# A minibinder along the strand of a FeoA domain

The starting design is a 75-residue minibinder that lays a short strand alongside a strand of its target, a FeoA domain protein from Corynebacterium. Its first two helices make further contacts nearby. All structures and binding effects here come from a prediction model, and none has been measured in a laboratory.

Target sequence: MPHSDQMLTSVSIGQRCVLADINTEKLNEATRRRLAELGFRPGITVTITQKINSGGRVVKIGSTRYAIDGPTARQLHVNPIPA

Starting binder sequence: SNTETFEFVLNPSNPEARVKMFAEALRQFKDDEELFQLIKQAIAKELAKNPELARIFISKYPEYKPLIEELLKEQ

A model of the two together, with the target as the first chain:
Amino acid sequence: MPHSDQMLTSVSIGQRCVLADINTEKLNEATRRRLAELGFRPGITVTITQKINSGGRVVKIGSTRYAIDGPTARQLHVNPIPA
Amino acid sequence: SNTETFEFVLNPSNPEARVKMFAEALRQFKDDEELFQLIKQAIAKELAKNPELARIFISKYPEYKPLIEELLKEQ
């Protein structure tokens, strides 16, 4: 797979992706800690399931959905997995 | 399957933004019964962690006061 990742917010609803990187320099410490607590780390597979009107995204990892606000979602970089 | 859960990934230090996301999620997904119930459960967990959030939520979104009070009773 190419290492030309893209922001989570740029990916189509329904797309499966691998988390490639988290731009932690643009996230405050509380948000970084929350992401780590929830197991967000490079290598996990996520699927975008809904778009929130204010710019956020809902992603699914296993049996849990996560509502992520727009500014945070823009710092999550992913590689789409071909269907 | 009834094992699905929902979580919010929000800045804990910004309560106004958190309640705005709660309200948007409730409004946007009100017709998706299963997702709506998961969102309510997730909000209840957040209110349990930070009870002052309920007052901010009611202040900004008074239409949700009955729902918020219901969720607090589940504690």
């Amino acid at each position: 797979m190419p290492h030309s990742d893209q922001m989570l917010t740029s990916v189509s609803i329904g797309q499966r992706c691998v988390l490639a990187d988290i731009n932690t320099e643009k996230l405050n410490e509380a948000t970084r800690r929350r992401l780590a607590e929830l197991g967000f780390r490079p290598g996990i597979t996520v699927t975008i399931t809904q778009k929130i009107n204010s710019g956020g995204r809902v992603v699914k990892i296993g049996s849990t959905r996560y509502a992520i606000d727009g500014p945070t979602a823009r710092q999550l970089h992913v590689n789409p997995i071909p269907a | 399957s009834n094992t699905e859960t929902f979580e919010f990934v929000l800045n804990p230090s910004n309560p106004e933004a958190r309640v705005k996301m709660f309200a948007e999620a409730l409004r946007q997904f009100k017709d998706d019964e299963e997702l709506f119930q998961l969102i309510k459960q997730a909000i209840a967990k957040e209110l349990a962690k930070n009870p002052e959030l309920a007052r901010i939520f009611i202040s900004k979104y008074p239409e949700y006061k009955p729902l918020i009070e219901e969720l607090l009773k589940e504690q």

The binder's strand runs from Thr5 to Val9 and makes backbone hydrogen bonds to target Ser63, Arg65 and Ala67. The binder's first helix lies against target residues Gln50 to Ser54. Every swap is made in the binder, and each variant is compared with the reference, meaning the best design so far.

## The strand and its neighbouring helices

Do Phe8→Gln, Phe29→Trp and Leu35→Ser leave predicted binding unchanged? No, it falls sharply. In the reference, these binder residues rest against target Ala67, Gln50 and Arg65, respectively. The variant cannot be placed reliably, so its contacts are unknown. Making two hydrophobic side chains polar while enlarging a third may disturb both the interface and the binder's fold.

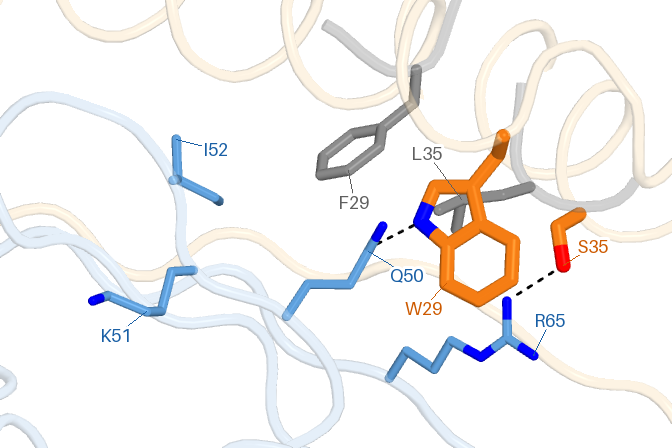
Phe29→Trp and Leu35→Ser near target Gln50, Ile52 and Arg65, with old side chains in gray, new ones in orange and target residues in blue. Only one of the repeated predictions is pictured each time, with dashes for its possible hydrogen bonds; the text follows the consensus of the predictions, so the two can differ.

Is the variant with Phe8→Met, Gln28→His and Lys49→Thr predicted to be a stronger binder? No, it is much weaker. Met8 keeps a backbone hydrogen bond to target Arg34 but loses the ring's contact with target Ala67. His28 leans on target Ile52, giving up glutamine's hydrogen bonds to the backbone on either side. Thr49 removes a positive charge near target Arg34, but any relief is apparently outweighed.

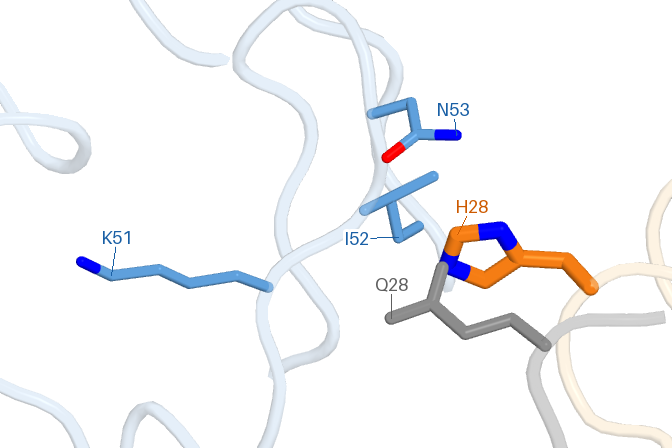
Gln28→His beside target Lys51, Ile52 and Asn53.

Do Glu4→Trp, Phe6→Asn and Glu24→Asp amount to a predicted improvement or a regression? A large regression. The model finds no dependable arrangement for this complex. In the reference, Glu4 forms salt bridges with target Lys60 and Arg65, Phe6 covers target Val58, Arg65 and Ala67, and Glu24 hydrogen-bonds to target Ser54. Tryptophan cannot form salt bridges, and asparagine is a poor substitute for a broad nonpolar ring.

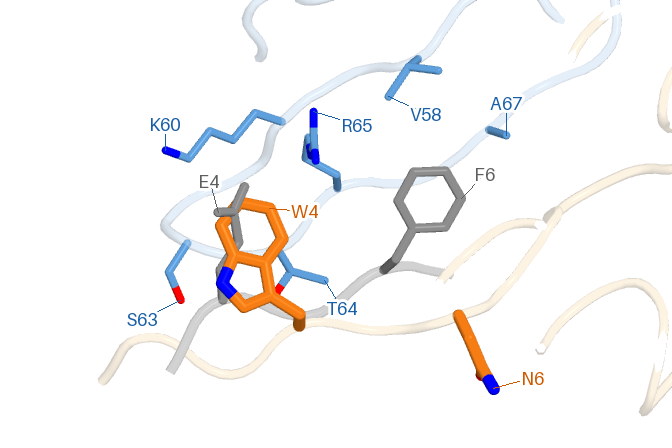
Phe6→Asn and Glu4→Trp near target Val58, Lys60, Arg65 and Ala67.

## Along the paired strands

With Thr3→Asn, Glu4→Asp and Val9→Ile, is predicted binding increased, decreased or unchanged? Essentially unchanged. Valine touches target Leu35, Tyr66 and Ile68. Isoleucine, one carbon larger, also reaches target Leu38 and Phe40, and its backbone bonds to target Asp69. The shorter Asp4 loses its salt bridges, while Asn3, like threonine, only grazes target Ser63. Gains and losses may cancel.

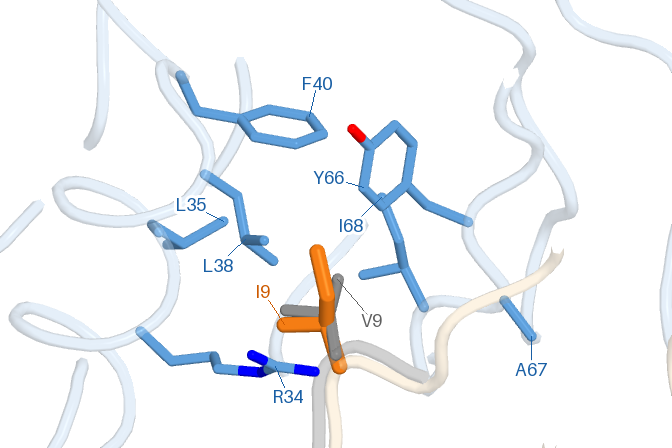
Val9→Ile among target Leu35, Leu38, Phe40, Tyr66 and Ile68.

Does modelled binding stay the same after Leu35→Tyr and Glu46→Arg? No, it drops steeply. These swaps lie in the binder's second helix. Tyr35 adds a hydrogen bond to target Arg65, but Arg46 turns a salt bridge with target Arg34 into a meeting of positive charges. Repulsion is a plausible cause, although the bulkier tyrosine could contribute, and binder Gln28 also loses its hydrogen bonds to the target backbone.

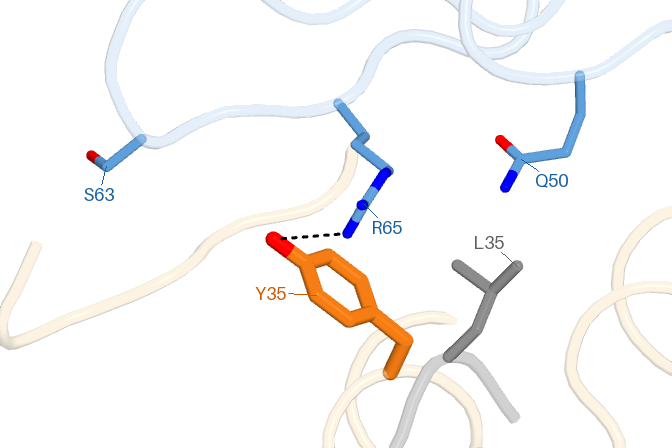
Leu35→Tyr near target Gln50, Ser63 and Arg65.

Should we expect a stronger binder from Val9→Ile with Phe29→Ala? No, the prediction is weaker. Ile9 again extends to target Leu38 and Phe40, but Ala29 is too short to keep the ring's contact with target Gln50. Since isoleucine was tolerated earlier, suspicion falls on the missing ring, which may help seat the first helix.

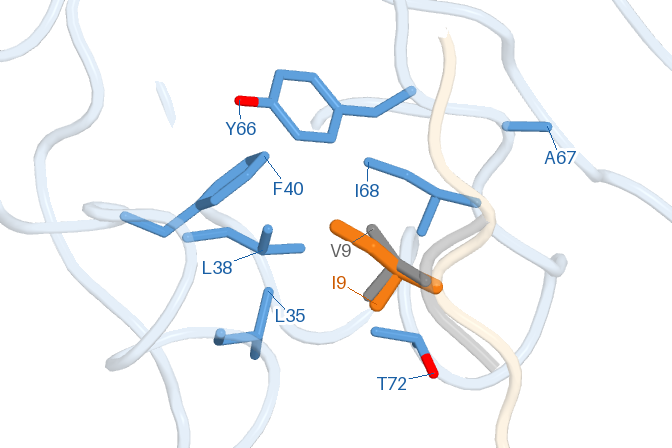
Val9→Ile with target Leu35, Leu38, Phe40, Tyr66 and Ile68.

Is the variant with Phe6→Trp, Phe8→Leu and Glu24→Ala a step forward or back in predicted binding? A long step back. Trp6, despite its size, loses contact with target Val58. Leu8 only skims target Arg34 and Ala67, and Ala24 cannot hydrogen-bond to target Ser54. Both strand positions remain hydrophobic, so their shape may matter too.

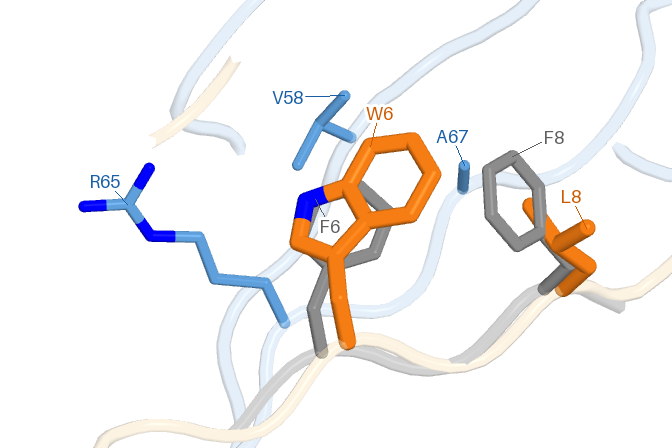
Phe6→Trp and Phe8→Leu beside target Val58, Arg65 and Ala67.

Do Val9→Tyr and Phe29→Lys raise predicted binding, lower it or leave it alone? They lower it greatly. Tyr9 leaves target Tyr66 and picks up target Thr31, Arg34 and Thr72, while binder Glu7 and Phe8 lose their bonds to that arginine. The ring may be too large for the pocket that holds valine or isoleucine. Lys29 also abandons target Gln50, so the cause could lie at either site.

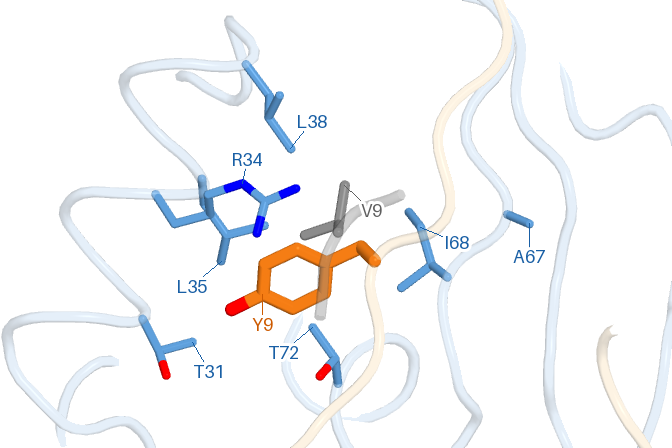
Val9→Tyr among target Thr31, Arg34, Leu35, Ile68 and Thr72.

Is computed binding unchanged by Thr3→Asn, Glu4→Asp and Thr5→Lys? Yes, roughly. Asp4 again gives up the salt bridges, and Asn3 gains a backbone hydrogen bond with target Ser63. Lys5 lies against target Thr64 instead of hydrogen-bonding to it, and the strand pairing survives. Because that pairing uses main-chain atoms, it can accommodate quite different side chains.

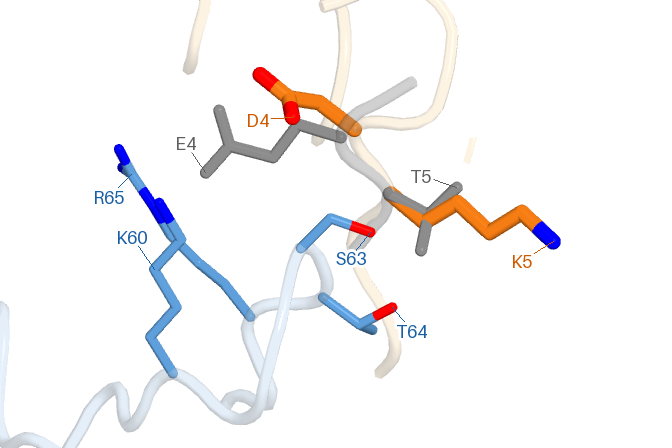
Thr5→Lys and Glu4→Asp near target Lys60, Ser63, Thr64 and Arg65.

Do Thr5→Lys, Val9→Ile and Ala25→Thr make a stronger binder in the model? Yes, stronger, and this variant becomes the reference. Lys5 preserves the pairing, Ile9 reaches target Leu38 and Phe40, and Thr25 brushes target Ile52, where alanine had no lasting contact. Filling the hydrophobic pocket while keeping Glu4 and Phe29 is a reasonable explanation, though no swap is tested alone.

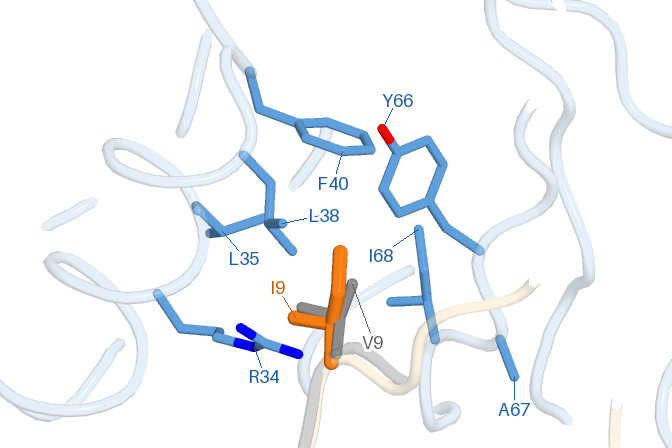
Val9→Ile in the pocket lined by target Leu35, Leu38, Phe40, Tyr66 and Ile68.

## The first helix and the loop before it

Are Pro12→Gly and Met21→Phe together a predicted improvement or a regression? An improvement, and both carry into the new reference. Phe21 keeps methionine's contacts with target Ile52 and Asp69 and adds target Ala67. Gly12 trades proline's contact with target Ala30 for a backbone hydrogen bond with target Thr31. The backbones of binder Ile9 and Leu10 also gain bonds, to target Asp69 and Thr31 respectively. A freer loop and a broader side chain may both help.

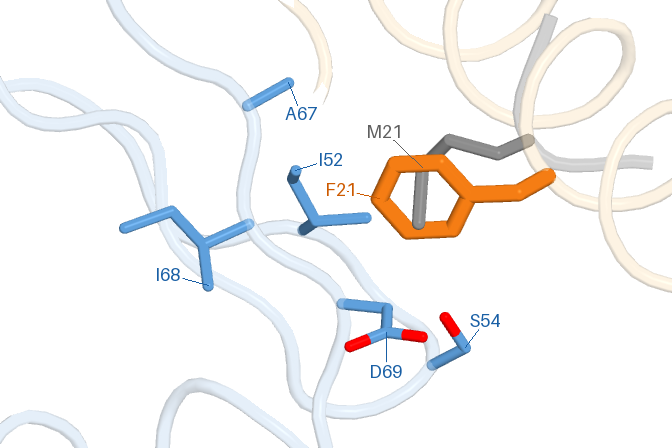
Met21→Phe beside target Ile52, Ala67 and Asp69.

## The strand where it faces target Arg34

Does predicted binding rise, fall or hold with Glu7→Tyr, Gln28→Thr and Ile68→Val? It holds about level, so the reference stays. Tyr7 loses the salt bridge to target Arg34 but keeps its backbone pairing and adds contacts with target Leu38 and Thr64, which may compensate. Thr28 exchanges glutamine's hydrogen bonds for contact with target Gln50. Binder position 68 has no persistent target contact with either side chain.

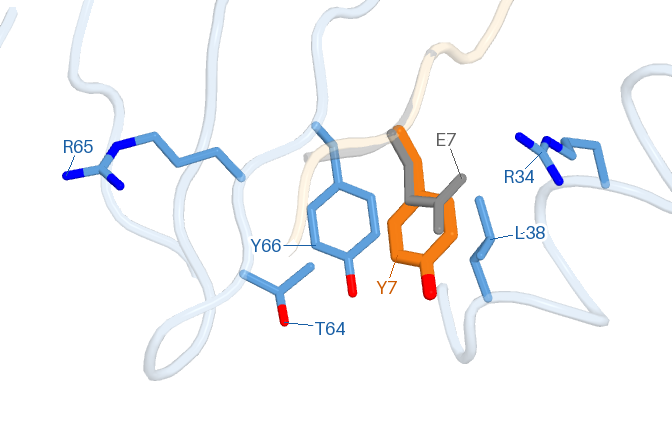
Glu7→Tyr near target Arg34, Leu38, Thr64 and Tyr66.

Do Glu7→Lys, Gln28→Ile and Leu35→Ile leave modelled binding as it is? Yes, more or less. Lys7 forfeits the salt bridge, yet lies along target Thr64 and Tyr66 with its backbone still paired. Ile28 rests on target Gln50 and Ile52, and binder Ile35 sits more firmly against target Arg65. Even a charge reversal is tolerated here, suggesting that this salt bridge is dispensable.

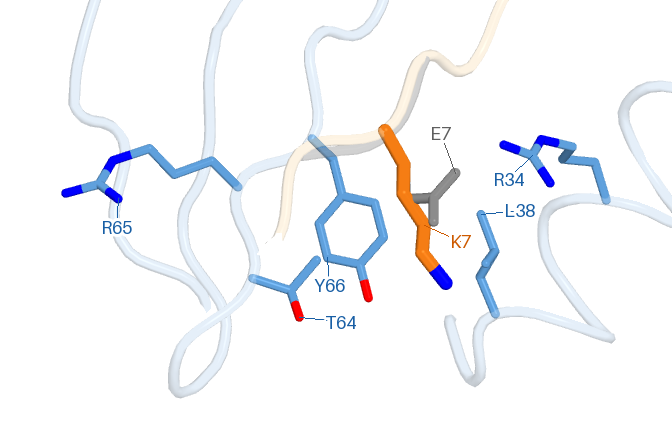
Glu7→Lys near target Arg34, Thr64 and Tyr66.

Is the variant with Glu7→Asp and Phe21→Met expected to bind more strongly? No, more weakly. Asp7 keeps the same contacts as glutamate, whereas Met21 loses target Ala67. Elsewhere, binder Phe29 parts from target Ile52, and binder Glu46 from target Arg34. Given the latitude at position 7, losing the ring at 21 is the likelier cause.

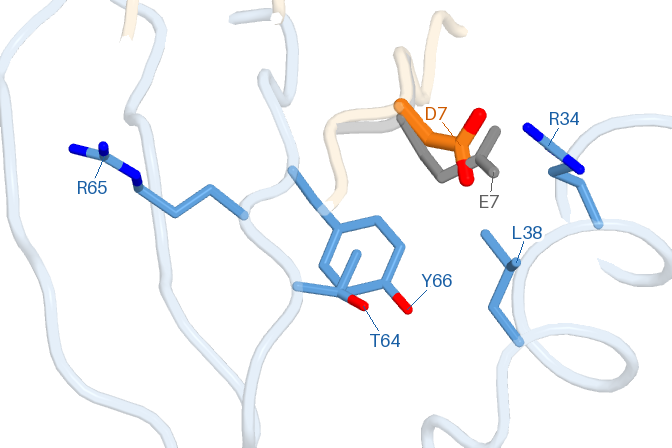
Glu7→Asp beside target Arg34, Arg65 and Tyr66.

## Around target Ala67 and Asp69

In predicted binding, do Phe8→Ile, Gly12→Tyr and Lys49→Gln bring an improvement or a regression? A severe regression. Ile8 loses target Ala67, and Tyr12 contacts target Asp69 and Pro71 in place of Thr31. Gln49 removes the like charge near target Arg34, while binder Glu24 loses its hold on target Ile52 and Ser54. Every variant so far without Phe8 fares badly, though each has other swaps too.

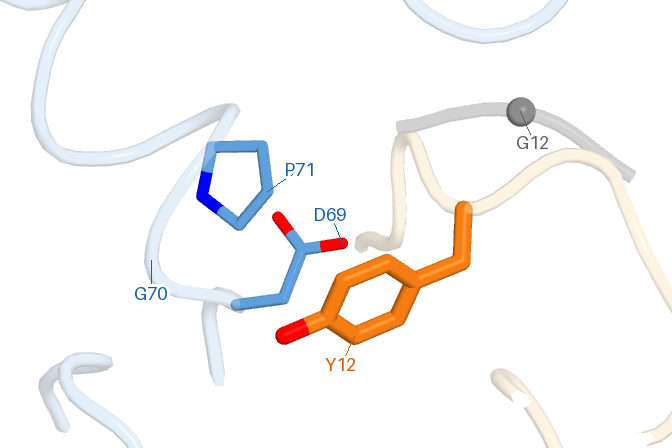
Gly12→Tyr near target Asp69, Gly70 and Pro71, with the old binder superimposed on the new pose.

Is computed binding higher, lower or the same with Glu4→Asn, Phe8→Met and Phe21→Trp? Far lower. Asn4 loses the salt bridge to target Arg65, and Met8 makes only glancing contact with target Arg34 and Ala67. Trp21 touches the same residues as phenylalanine, though its bulk could still cause strain. Earlier variants tolerate losing Glu4, so the loss of Phe8 is a stronger suspect.

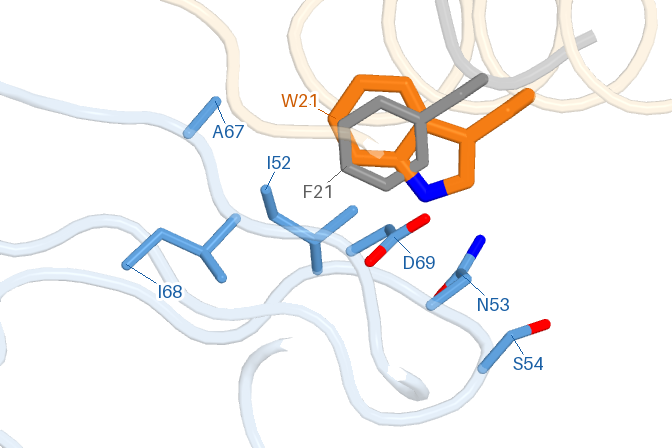
Phe21→Trp beside target Ile52, Ala67 and Asp69.

Does predicted binding remain unchanged with Phe6→Tyr, Leu10→Ser and Phe21→Pro? No, it goes down a great deal. Tyr6 and Ser10 keep their predecessors' contacts, but Pro21 loses target Ile52, Ala67 and Asp69 altogether. Proline also lacks the backbone NH used in helical hydrogen bonding, so it may distort the helix as well as remove the ring.

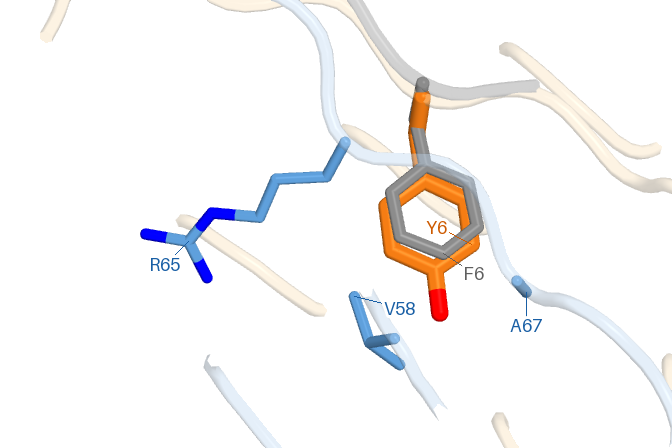
Phe6→Tyr beside target Val58, Arg65 and Ala67.

## The loops flanking the strand

Do Glu4→Asp, Asn11→Gly and Gln28→Thr give a stronger binder by prediction? Yes, and this variant becomes the reference. Asp4 trades its salt bridge for hydrogen bonds with target Ser63, while binder Asn2 and Thr3 engage target Lys60 and Arg65, respectively. Gly11 sheds asparagine's contacts with target Leu27, Asn28 and Thr31 but keeps backbone bonds to target Asp69 and Thr72. Thr28 gives up its hydrogen bonds and rests against target Gln50 and Ile52.

With so much exchanged, the contacts do not clearly explain the gain. Asp4 and Thr28 each appeared in neutral variants, so glycine may be easing the loop's fit, or the combination may matter.

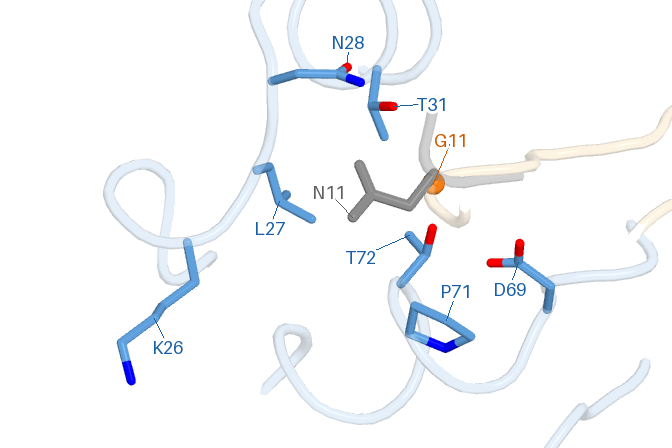
Asn11→Gly near target Leu27, Asn28, Thr31, Asp69 and Thr72.

Is the variant with Thr3→Asn, Ala17→Gly and Glu34→Lys a modelled improvement or a regression? Neither: it performs on par, and the reference stays. Asn3 exchanges threonine's hold on target Arg65 for a backbone bond with target Ser63, and binder Asn2 and Asp4 lose their hydrogen bonds to the target. Binder positions 17 and 34 have no regular target contact before or after. The N-terminal loop seems able to rearrange at little cost.

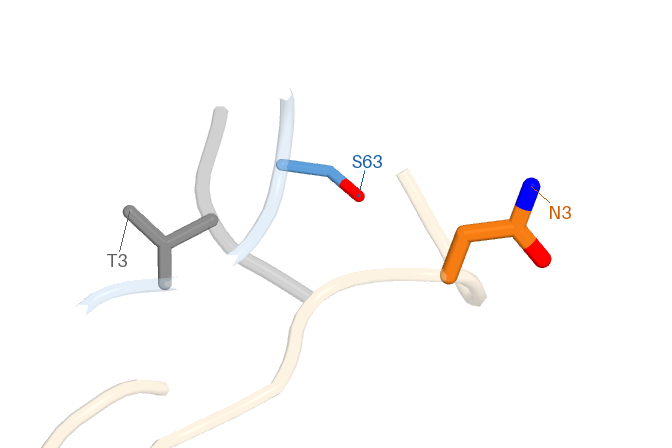
Thr3→Asn beside target Ser63, with the old binder superimposed on the new pose.

## What the target wants

The best design overall carries Glu4→Asp, Thr5→Lys, Val9→Ile, Asn11→Gly, Pro12→Gly, Met21→Phe, Ala25→Thr and Gln28→Thr. It is predicted to bind far better than the starting design, and its interface is modelled with confidence.

Final binder sequence: SNTDKFEFILGGSNPEARVKFFAETLRTFKDDEELFQLIKQAIAKELAKNPELARIFISKYPEYKPLIEELLKEQ

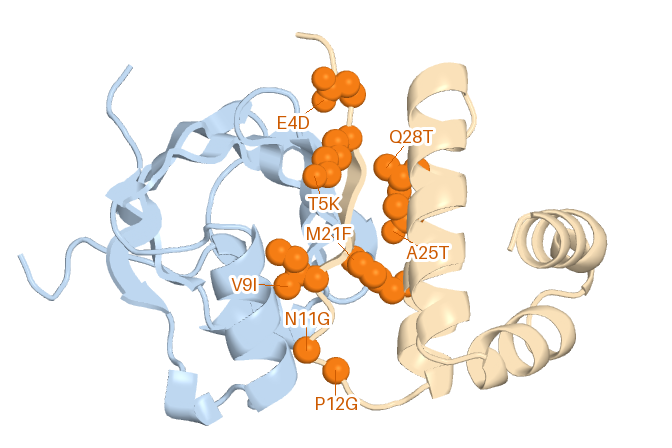
The whole final complex, with the target in pale blue, the binder in pale orange and the side chains that differ from the start as orange spheres.

The predictions favor a binder whose backbone pairs with the target from Ser63 to Asp69, then turns through a flexible loop, here Gly11 and Gly12. At binder position 9 they favor a branched hydrophobic side chain, with isoleucine filling the pocket of target Leu35, Leu38, Phe40, Tyr66 and Ile68. They favor phenylalanines at binder positions 6, 8 and 21, gathered around target Ala67, and another at 29 against target Gln50 and Val58. Binder positions 3, 4, 5, 7 and 28 allow more variety, and the salt bridges from 4 and 7 appear optional.

The predictions argue against replacing those phenylalanines, even with other hydrophobic residues. They also disfavor tyrosine at binder position 9, proline at 21, and arginine at 46 facing target Arg34. Because swaps are always made in groups, these preferences are inferences, best supported where a pattern recurs, as it does for Phe8.